The target is the protein-export protein SecB from a Rhodospirillaceae bacterium.

Target sequence: MADTTQEGIDGEAKEDQTLLSTPPIDITHQYIKDLSFENPQSPQFIVEADATPQISIQVNANAAPLGDRRFEVILFLIARAEHEGQAVFIAELQYGAHVIVGDVEDEVVQPLLFIETPRLLFPFARQILSNVVREGGFPPLLMAPVDFLDMYAQGISVAQDEDENKQIDGC

Starting nanobody, numbered sequentially along the chain: QVQLQESGGGLVQAGGSLRLSCAASGSILKMRPVGWYRQAPGKQREFVAISFLDYTSYAGSVKGRFTISRDNAKNTVYLQMNSLEPEDTAVYYCNVWIDDKQYWGQGTQVTVSA

Backbone model:
């Protein structure tokens, strides 16, 4: 009877955490689909200690169906360093994942692939890109977290898919 | 059928607070991005807040003042608006993303007087 009943205070999860313990996607494999690094101003820029390049980061994601609720999601990261208008380094990563979407309605698959999946992949992809830049002879690249939910809310409703602006045709 | 109904708008003085509610038909909010947008007179509709799973995101102009939340059991999403400013005056719309499309309610008027 016992001692185990006195300890229930500590371990119980909140209702919200229980809901989060069953995610509707399963990332079964992760891999580098493509990785490139260019260092066009070596060795001159590397040996010059007093210059700091300007870094720009580009983030994007794509998903391709594989059938049977399986998808390949590719997270694209591009880091470009420039100094006085010239490229100092360019690092490009396509970080891929095989994703199985669980038993959910078809209409919720897209946000799982374009919000949840990239968010889960990003820490791994960020570290790969940081390591490549370090191996290129530069300080490690420190990327801020990316808000994929904000990108979804802004990019899909505004960006290149303008045929969906303001319920264009209601489709 | 997608049905969204906003409520809780009204007139409030600057510095005040208001809580908007958006009731949805059935369980259409579950597992979907759900958000709030607003449209001031003479302006385009603009993003305010969005929620998906355990994540939220806000427009810069409302961070720290507005909080989106949801109650899946009640099929309702909320927008708590604190420290209201006259620039927050607008019709507020809730929406849900189904597939890659947005669906809207009729909106609720929020008016913030100086």
């Amino acid at each position: 009877m016992a001692d185990t009943t006195q300890e229930g205070i500590d371990g119980e999860a909140k209702e919200d955490q229980t809901l989060l313990s069953t995610p509707p996607i399963d990332i079964t494999h992760q891999y580098i689909k493509d990785l490139s690094f260019e260092n066009p101003q070596s060795p001159q820029f590397i040996v010059e200690a007093d210059a700091t390049p300007q870094i720009s980061i580009q983030v994007n994601a794509n998903a391709a169906p594989l059938g049977d609720r399986r998808f390949e999601v590719i997270l694209f990261l591009i880091a470009r360093a420039e100094h006085e208008g010239q490229a100092v380094f360019i690092a490009e990563l396509q970080y891929g994942a095989h994703v199985i979407v669980g038993d959910v309605e078809d209409e919720v698959v897209q946000p799982l692939l374009f919000i949840e999946t990239p968010r889960l992949l990003f820490p791994f992809a960020r570290q790969i890109l940081s390591n490549v830049v370090r191996e290129g002879g530069f300080p490690p690249l420190l990327m801020a977290p990316v808000d994929f939910l904000d990108m979804y809310a802004q990019g899909i409703s505004v960006a290149q898919d303008e045929d969906e602006n303001k319920q264009i045709d209601g489709c | 059928q997608v049905q969204l109904q906003e409520s809780g708008g009204g007139l409030v003085q600057a510095g005040g607070s208001l809580r908007l509610s958006c009731a949805a038909s059935g369980s259409i909010l579950k597992m979907r991005p759900v958000g709030w947008y607003r449209q001031a007179p003479g302006k385009q509709r603009e993003f305010v807040a969005i929620s998906f799973l355990d994540y939220t995101s806000y427009a810069g102009s409302v961070k720290g003042r507005f909080t989106i939340s949801r109650d899946n059991a009640k099929n309702t999403v909320y927008l708590q608006m604190n420290s209201l400013e006259p620039e927050d005056t607008a019709v507020y719309y809730c929406n849900v993303w189904i597939d890659d499309k947005q669906y809207w309610g009729q909106g609720t008027q929020v008016t913030v007087s100086a």

All structures and outcomes described here came from computation, and none was measured in an experiment.

## Variant 1: S57->P + Q102->R

The nanobody's S57, in CDR2, hydrogen-bonded to the target's D147 and lay against L149 and D150, while Q102 in CDR3 only grazed the target's S157. Predicted binding was greatly reduced, so the starting sequence remained the working design. No reliable binding pose emerged. Proline lacks serine's hydroxyl and constrains the backbone, which may have mattered more than the peripheral change.

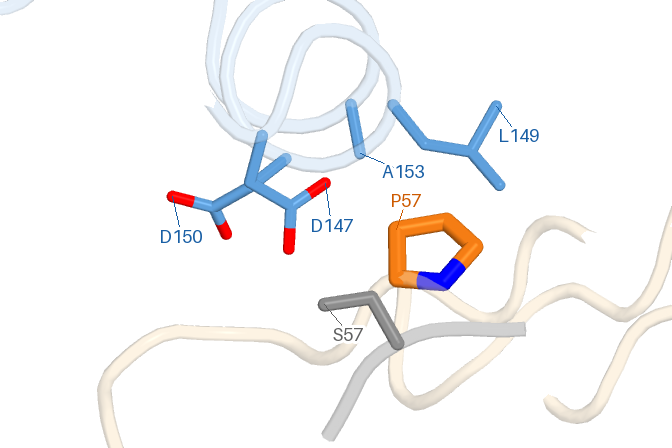
S57->P beside the target's D147, L149 and D150, with the old side chain gray, the new one orange and target residues blue. In every panel, a dashed line is a polar contact in that particular model; the text goes by what most predictions agree on, which may be fewer bonds.

## Variant 2: D54->E + S57->Y

In CDR2, D54 rested on the target's L20, and S57 bonded to D147. This pair underperformed in silico and was dropped. The nanobody shifted, E54 found no lasting partner, and Y57 leaned on the target's D147 and D150 without the hydrogen bond. A bulky ring probably could not place its hydroxyl where serine did.

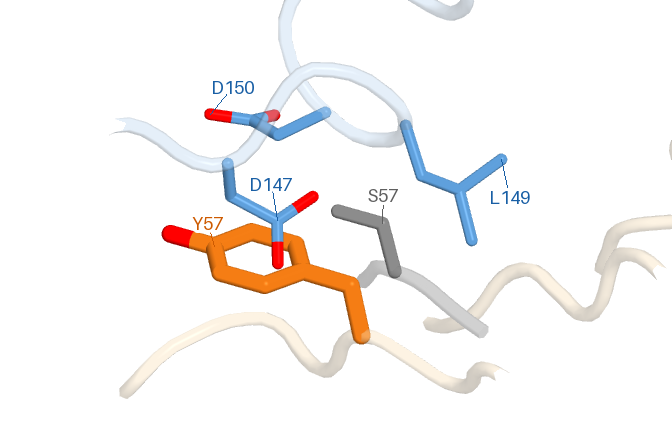
S57->Y with the target's D147, L149 and D150.

## Variant 3: F52->Y + D100->Y

F52 in CDR2 sat on a hydrophobic patch formed by the target's P111, L112, I115 and L149. D100 in CDR3 brushed the target's Q110, I156 and E164.

Predicted binding was improved, and this became the working design. In an adjusted pose, Y52 kept its ring against the target's P111, I115 and L149 and gained a hydrogen bond to the L112 backbone, while Y100 settled on Q110. Tyrosine can add a polar contact while preserving phenylalanine's packing, and removing an aspartate may have suited this acidic target. Either change could have supplied the gain.

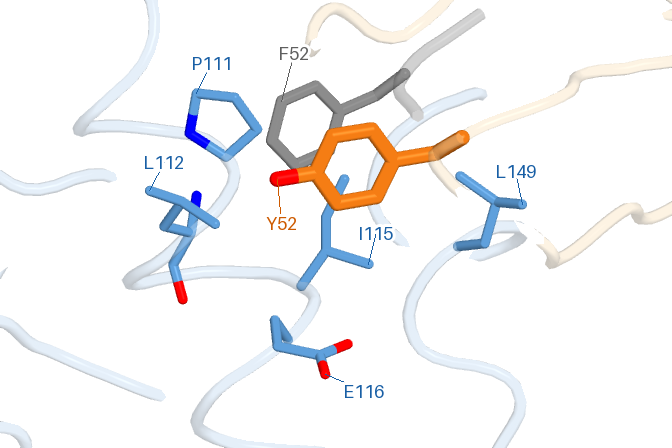
F52->Y among the target's P111, L112, I115 and L149.

## Variant 4: R32->T + S57->N

R32 in CDR1 formed salt bridges with the target's E105 and E107 and lay along V108; S57 bonded to D147. The variant fell far below the working design in silico and was discarded. It could not be placed with confidence. Threonine may have been too short to stand in for arginine, and asparagine may have fitted poorly in serine's place.

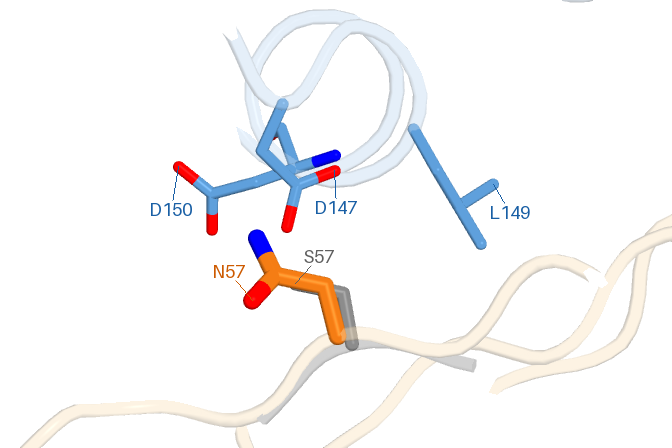
S57->N near the target's D147, L149 and D150, overlaid on the earlier design's pose.

## Variant 5: P33->F + W97->Y

P33 in CDR1 touched the target's P111 and Y152, and W97 in CDR3 covered Y152, A153 and I156. With both replaced, predicted binding dropped sharply, and neither change was kept. The pose was uncertain. Phenylalanine may have crowded a spot suited to compact proline, while tyrosine offered less nonpolar surface than tryptophan.

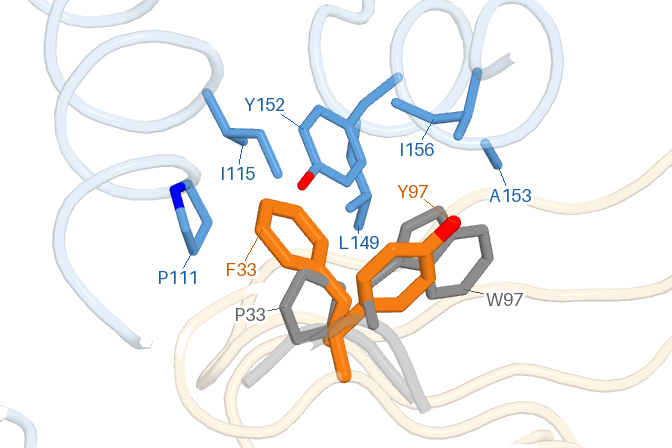
P33->F + W97->Y, superimposed on the earlier pose, near the target's P111, Y152, A153 and I156.

## Variant 6: Y52->L + Y100->N

The nanobody's Y52 lay on the hydrophobic patch and bonded to the target's L112 backbone, while Y100 rested on Q110. This combination underperformed by a wide margin in silico, leaving the working design as it was. No dependable pose was found. Leucine is hydrophobic too, but the patch may need a broad, flat ring; the loss of the ring at 100 could also have contributed.

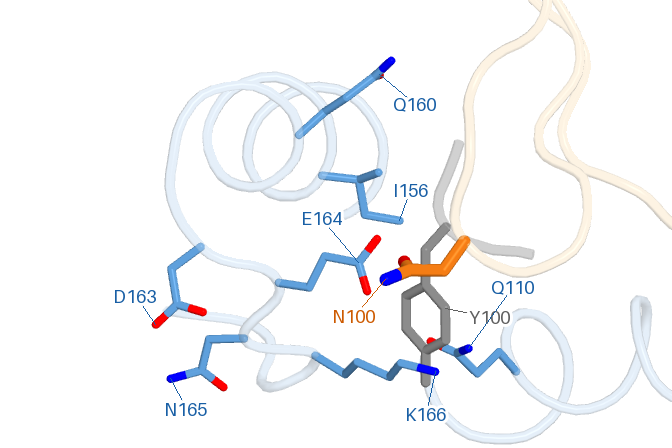
Y100->N with the target's Q110, I156 and E164.

## Variant 7: R32->F + P33->Y

These CDR1 neighbors touched different parts of the target: R32 met E105, E107 and V108, and P33 met P111 and Y152. Predicted binding was heavily reduced, and the pair was set aside. The modelled complex was unreliable. Phenylalanine offered the glutamates no hydrogen bond, and replacing proline with a large ring may have distorted the loop.

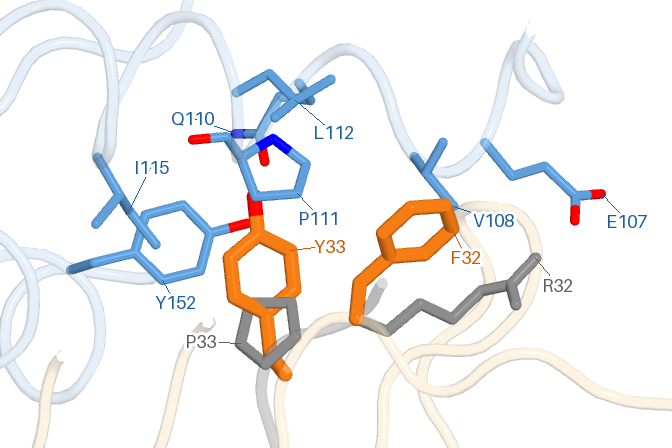
R32->F + P33->Y on the earlier pose, with the target's E107, V108, P111 and Y152.

## Variant 8: Y52->R + Q102->I

The nanobody's Y52 contacted the target's P111, L112, I115 and L149, whereas Q102 only skimmed I156. The working design far outperformed this variant in silico and was retained. No convincing pose remained. Even on an acidic target, arginine was probably a poor match for this nonpolar patch, where burying a charge is costly.

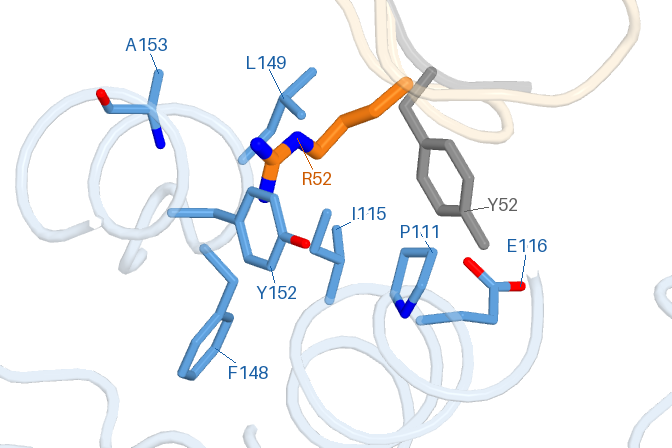
Y52->R placed on the earlier pose among the target's P111, I115, E116 and L149.

## Variant 9: P33->M + W97->L

The nanobody's P33 and W97 both leaned on the target's Y152, with P33 also reaching P111 and W97 reaching A153 and I156. A large reduction in predicted binding followed, so both original residues stayed. The variant had no well-defined pose. Both replacements were hydrophobic, which suggests that shape and rigidity mattered at one or both positions.

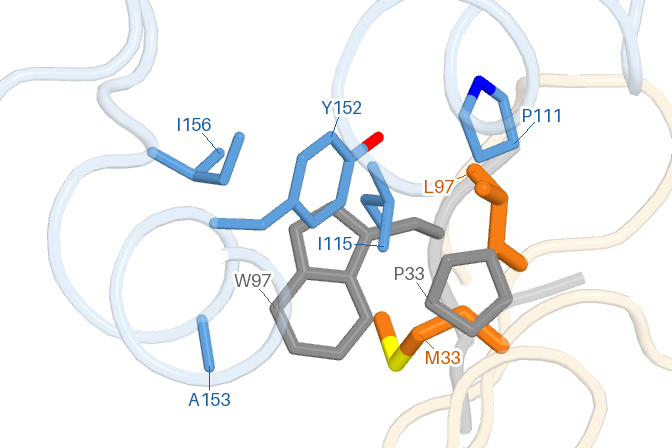
P33->M + W97->L against the target's P111, Y152, A153 and I156, shown in the earlier pose.

## Variant 10: M31->W + R32->Y

M31 in CDR1 lay against the target's P24 and V108, next to R32 and its salt bridges with E105 and E107. The variant underperformed badly in silico and was not kept. The nanobody moved, with W31 still on the target's P24 and V108, and Y32 resting on E107 and V108 without a polar bond. Tryptophan's bulk may have pushed the loop to where tyrosine could not compensate for the lost salt bridges.

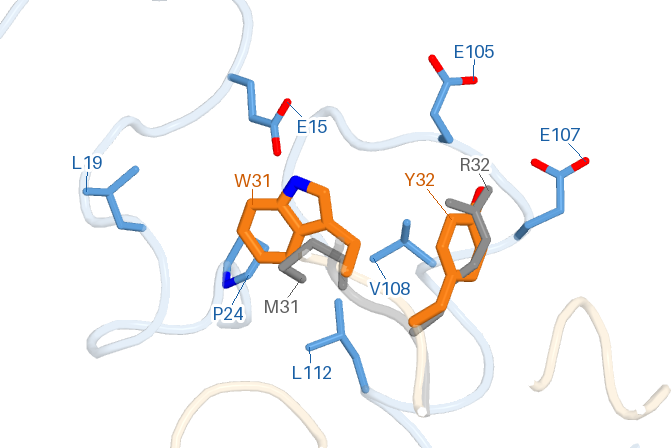
M31->W + R32->Y with the target's P24, E105, E107 and V108.

## Variant 11: Y55->R + D99->G

Y55 in CDR2 hydrogen-bonded to the target's E116 and R119, and D99 in CDR3 lay against the target's E107. The variant outperformed the working design in silico and replaced it.

R55 formed a salt bridge with the target's E116, though it also lay against the like-charged R119. G99 made a backbone-to-backbone hydrogen bond with E107. The pose shifted, and Y52 lost its bond to the target's L112, so that bond appeared dispensable. Adding a positive charge beside one glutamate and removing a negative charge beside another could both have helped.

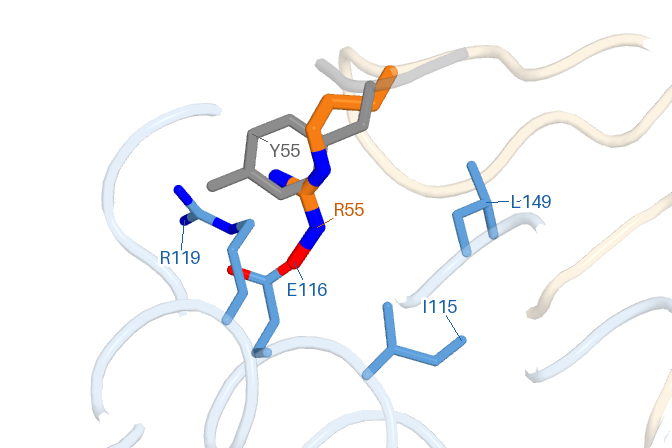
Y55->R beside the target's E116 and R119.

## Variant 12: L29->N + R32->Y

L29 in CDR1 had no consistent target contact, while R32 still paired with the target's E105 and E107 and touched V108. Predicted binding improved, and both changes entered the working design.

Y32 hydrogen-bonded to the target's E105 and packed against V108. N29 lightly touched the same residues, and the nanobody's M31 gained contact with the target's L112. The salt bridges were therefore replaceable. Since the same tyrosine had fared poorly alongside W31, its value probably depended on the surrounding loop, and N29 may have shared the credit.

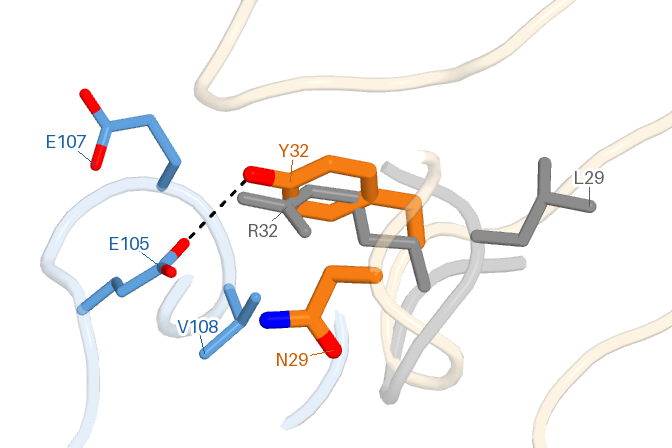
L29->N + R32->Y near the target's E105, E107 and V108.

## Variant 13: I50->F + S57->Y

In CDR2, I50 packed against the target's L149 and A153, and S57 bonded to D147 beside L149 and D150. Predicted binding was far lower, and the working design stood. No trustworthy pose was obtained. Two larger side chains around the target's L149 probably overfilled the space, consistent with the earlier result for Y57.

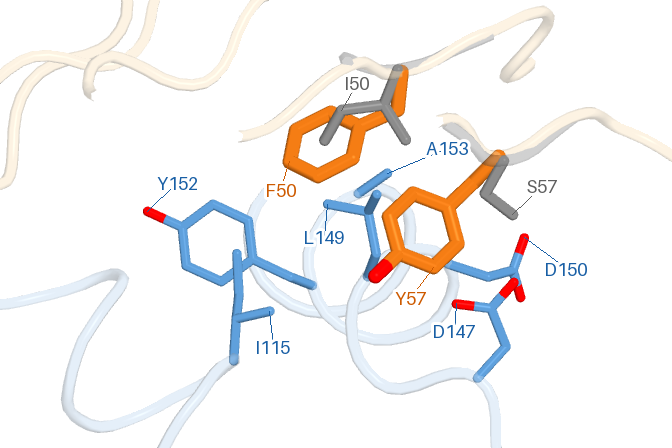
I50->F + S57->Y overlaid on the earlier pose, with the target's D147, L149, D150 and A153.

## Variant 14: S57->E + Y100->V

The nanobody's S57 sat by the target's D147 and D150, and Y100 lay on Q110. In silico, the pair underperformed severely and was discarded. In a shifted pose, V100 still touched the target's Q110, but E57 brought its negative charge close to both aspartates. Repulsion in place of a hydrogen bond was the likeliest cause.

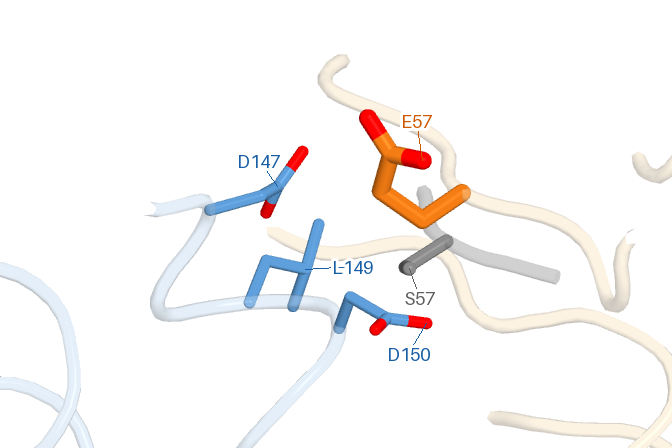
S57->E next to the target's D147, L149 and D150.

## Variant 15: Y52->R + I98->N

The nanobody's Y52 now contacted the target's P111, I115, E116 and L149, while I98 in CDR3 rested on E107. Predicted binding was strongly reduced, and neither change was carried forward. The pose could not be established. Arginine at 52 had now given this result with two different partners, pointing to the lost ring, though N98 may have added to the loss.

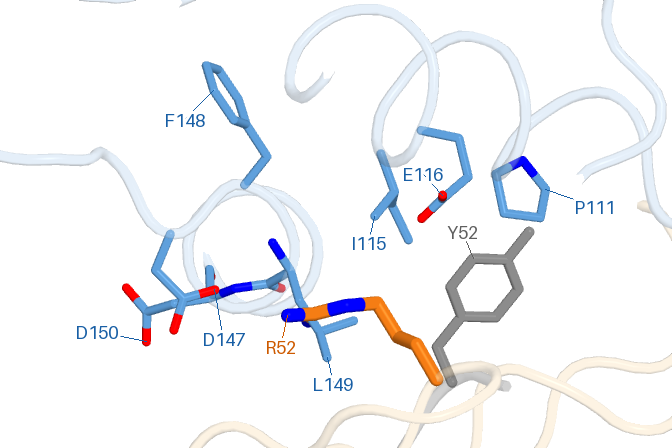
Y52->R in the earlier pose, surrounded by the target's P111, I115, E116 and L149.

## Variant 16: N29->R + G99->R

The nanobody's N29 grazed the target's E105 and V108, and G99 bonded to the E107 backbone. The variant greatly underperformed in silico, so the working design was kept. R29 formed salt bridges with the target's E15, D16 and E105, R99 preserved the backbone bond, and L53 gained contact with the target's L20. Y32, however, lost its bond to E105, perhaps through competition with R29. These contacts did not explain so large a drop.

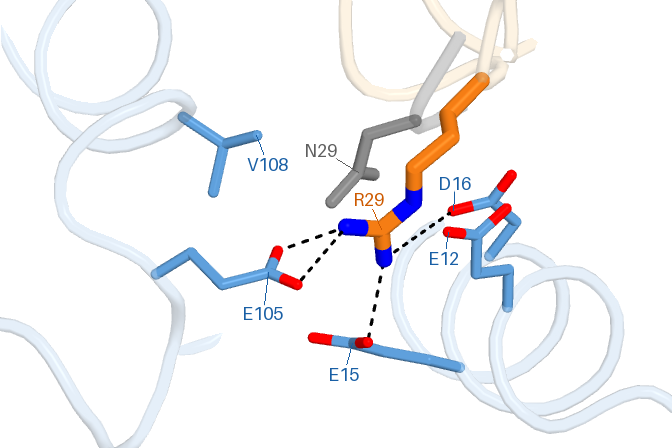
N29->R with the target's E12, E15, D16 and E105.

## Variant 17: P33->V + Y52->E

The nanobody's P33 and Y52 shared the target's P111, with P33 also on Y152 and Y52 on I115, E116 and L149. Predicted binding fell steeply, and the changes were dropped. No credible pose was found. Glutamate likely clashed with both the nonpolar patch and the target's E116, leaving valine's own effect unclear.

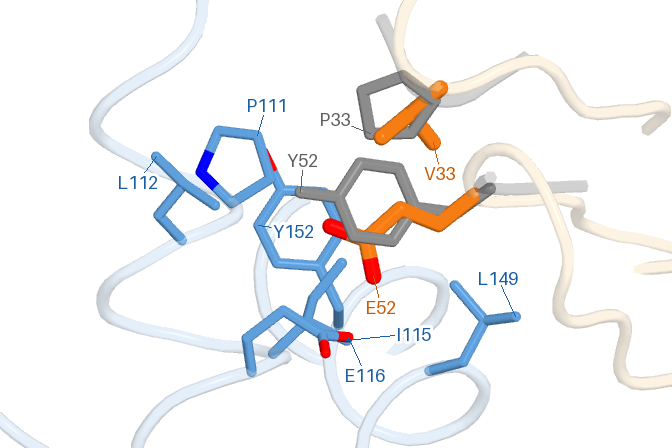
P33->V + Y52->E laid onto the earlier pose, near the target's P111, I115, E116 and Y152.

## Variant 18: I50->V + R55->N

The nanobody's I50 touched the target's L149 and A153, and R55 formed a salt bridge with E116. This variant underperformed substantially in silico and was not adopted. V50 kept the same partners, but N55 only grazed the target's E116 and L149. Elsewhere, P33 lost the target's Y152, while Y37 and Q102 gained contact with its S157 and I156, respectively. The short, neutral asparagine probably left E116 without a good partner, although valine may also have loosened the packing.

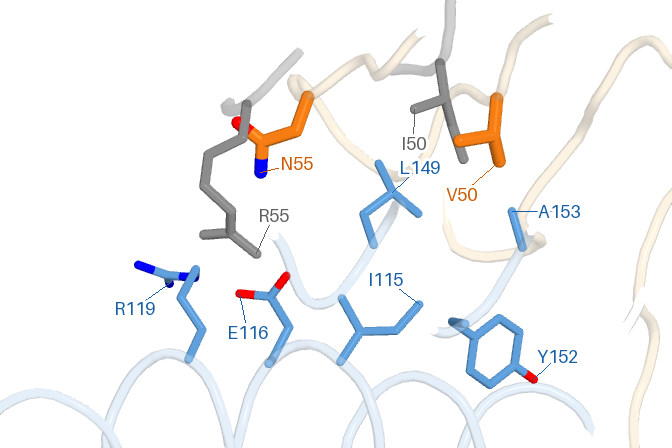
I50->V + R55->N with the target's E116, R119, L149 and A153.

## What the target favors

The best design overall was variant 12, carrying L29->N + R32->Y + F52->Y + Y55->R + D99->G + D100->Y. Its predicted binding was greatly improved over the start, and its interface was modelled with confidence.

Final sequence: QVQLQESGGGLVQAGGSLRLSCAASGSINKMYPVGWYRQAPGKQREFVAISYLDRTSYAGSVKGRFTISRDNAKNTVYLQMNSLEPEDTAVYYCNVWIGYKQYWGQGTQVTVSA

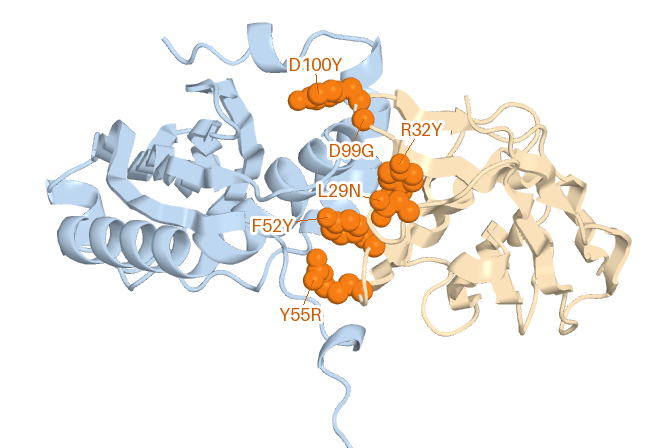
The final complex, with the target pale blue, the nanobody pale orange and the changed side chains as orange spheres.

Because changes came in pairs, the preferences at single positions are inferences. The predictions favor a nonpolar center: an aromatic ring at nanobody position 52 on the target's P111, I115 and L149, a compact proline at 33 and a broad tryptophan at 97 on its Y152, and isoleucine at 50 on its L149 and A153. The nanobody's M31 and framework F47 extended this packing, and Y37 bonded to the target's A153 backbone.

Around that center, the predictions favor well-placed partners for the target's acidic residues: tyrosine at 32 for E105 (alongside N29 and M31), arginine at 55 for E116, a small serine at 57 for D147, and glycine at 99 for the E107 backbone. Tyrosine at 100 suited the target's Q110.

They disfavor charge or loss of the ring at 52, extra bulk at 31, 33, 50 or 57, and an acid facing the target's D147 and D150. They also caution against adding arginines simply because the target is acidic, since new salt bridges did not guarantee better predicted binding.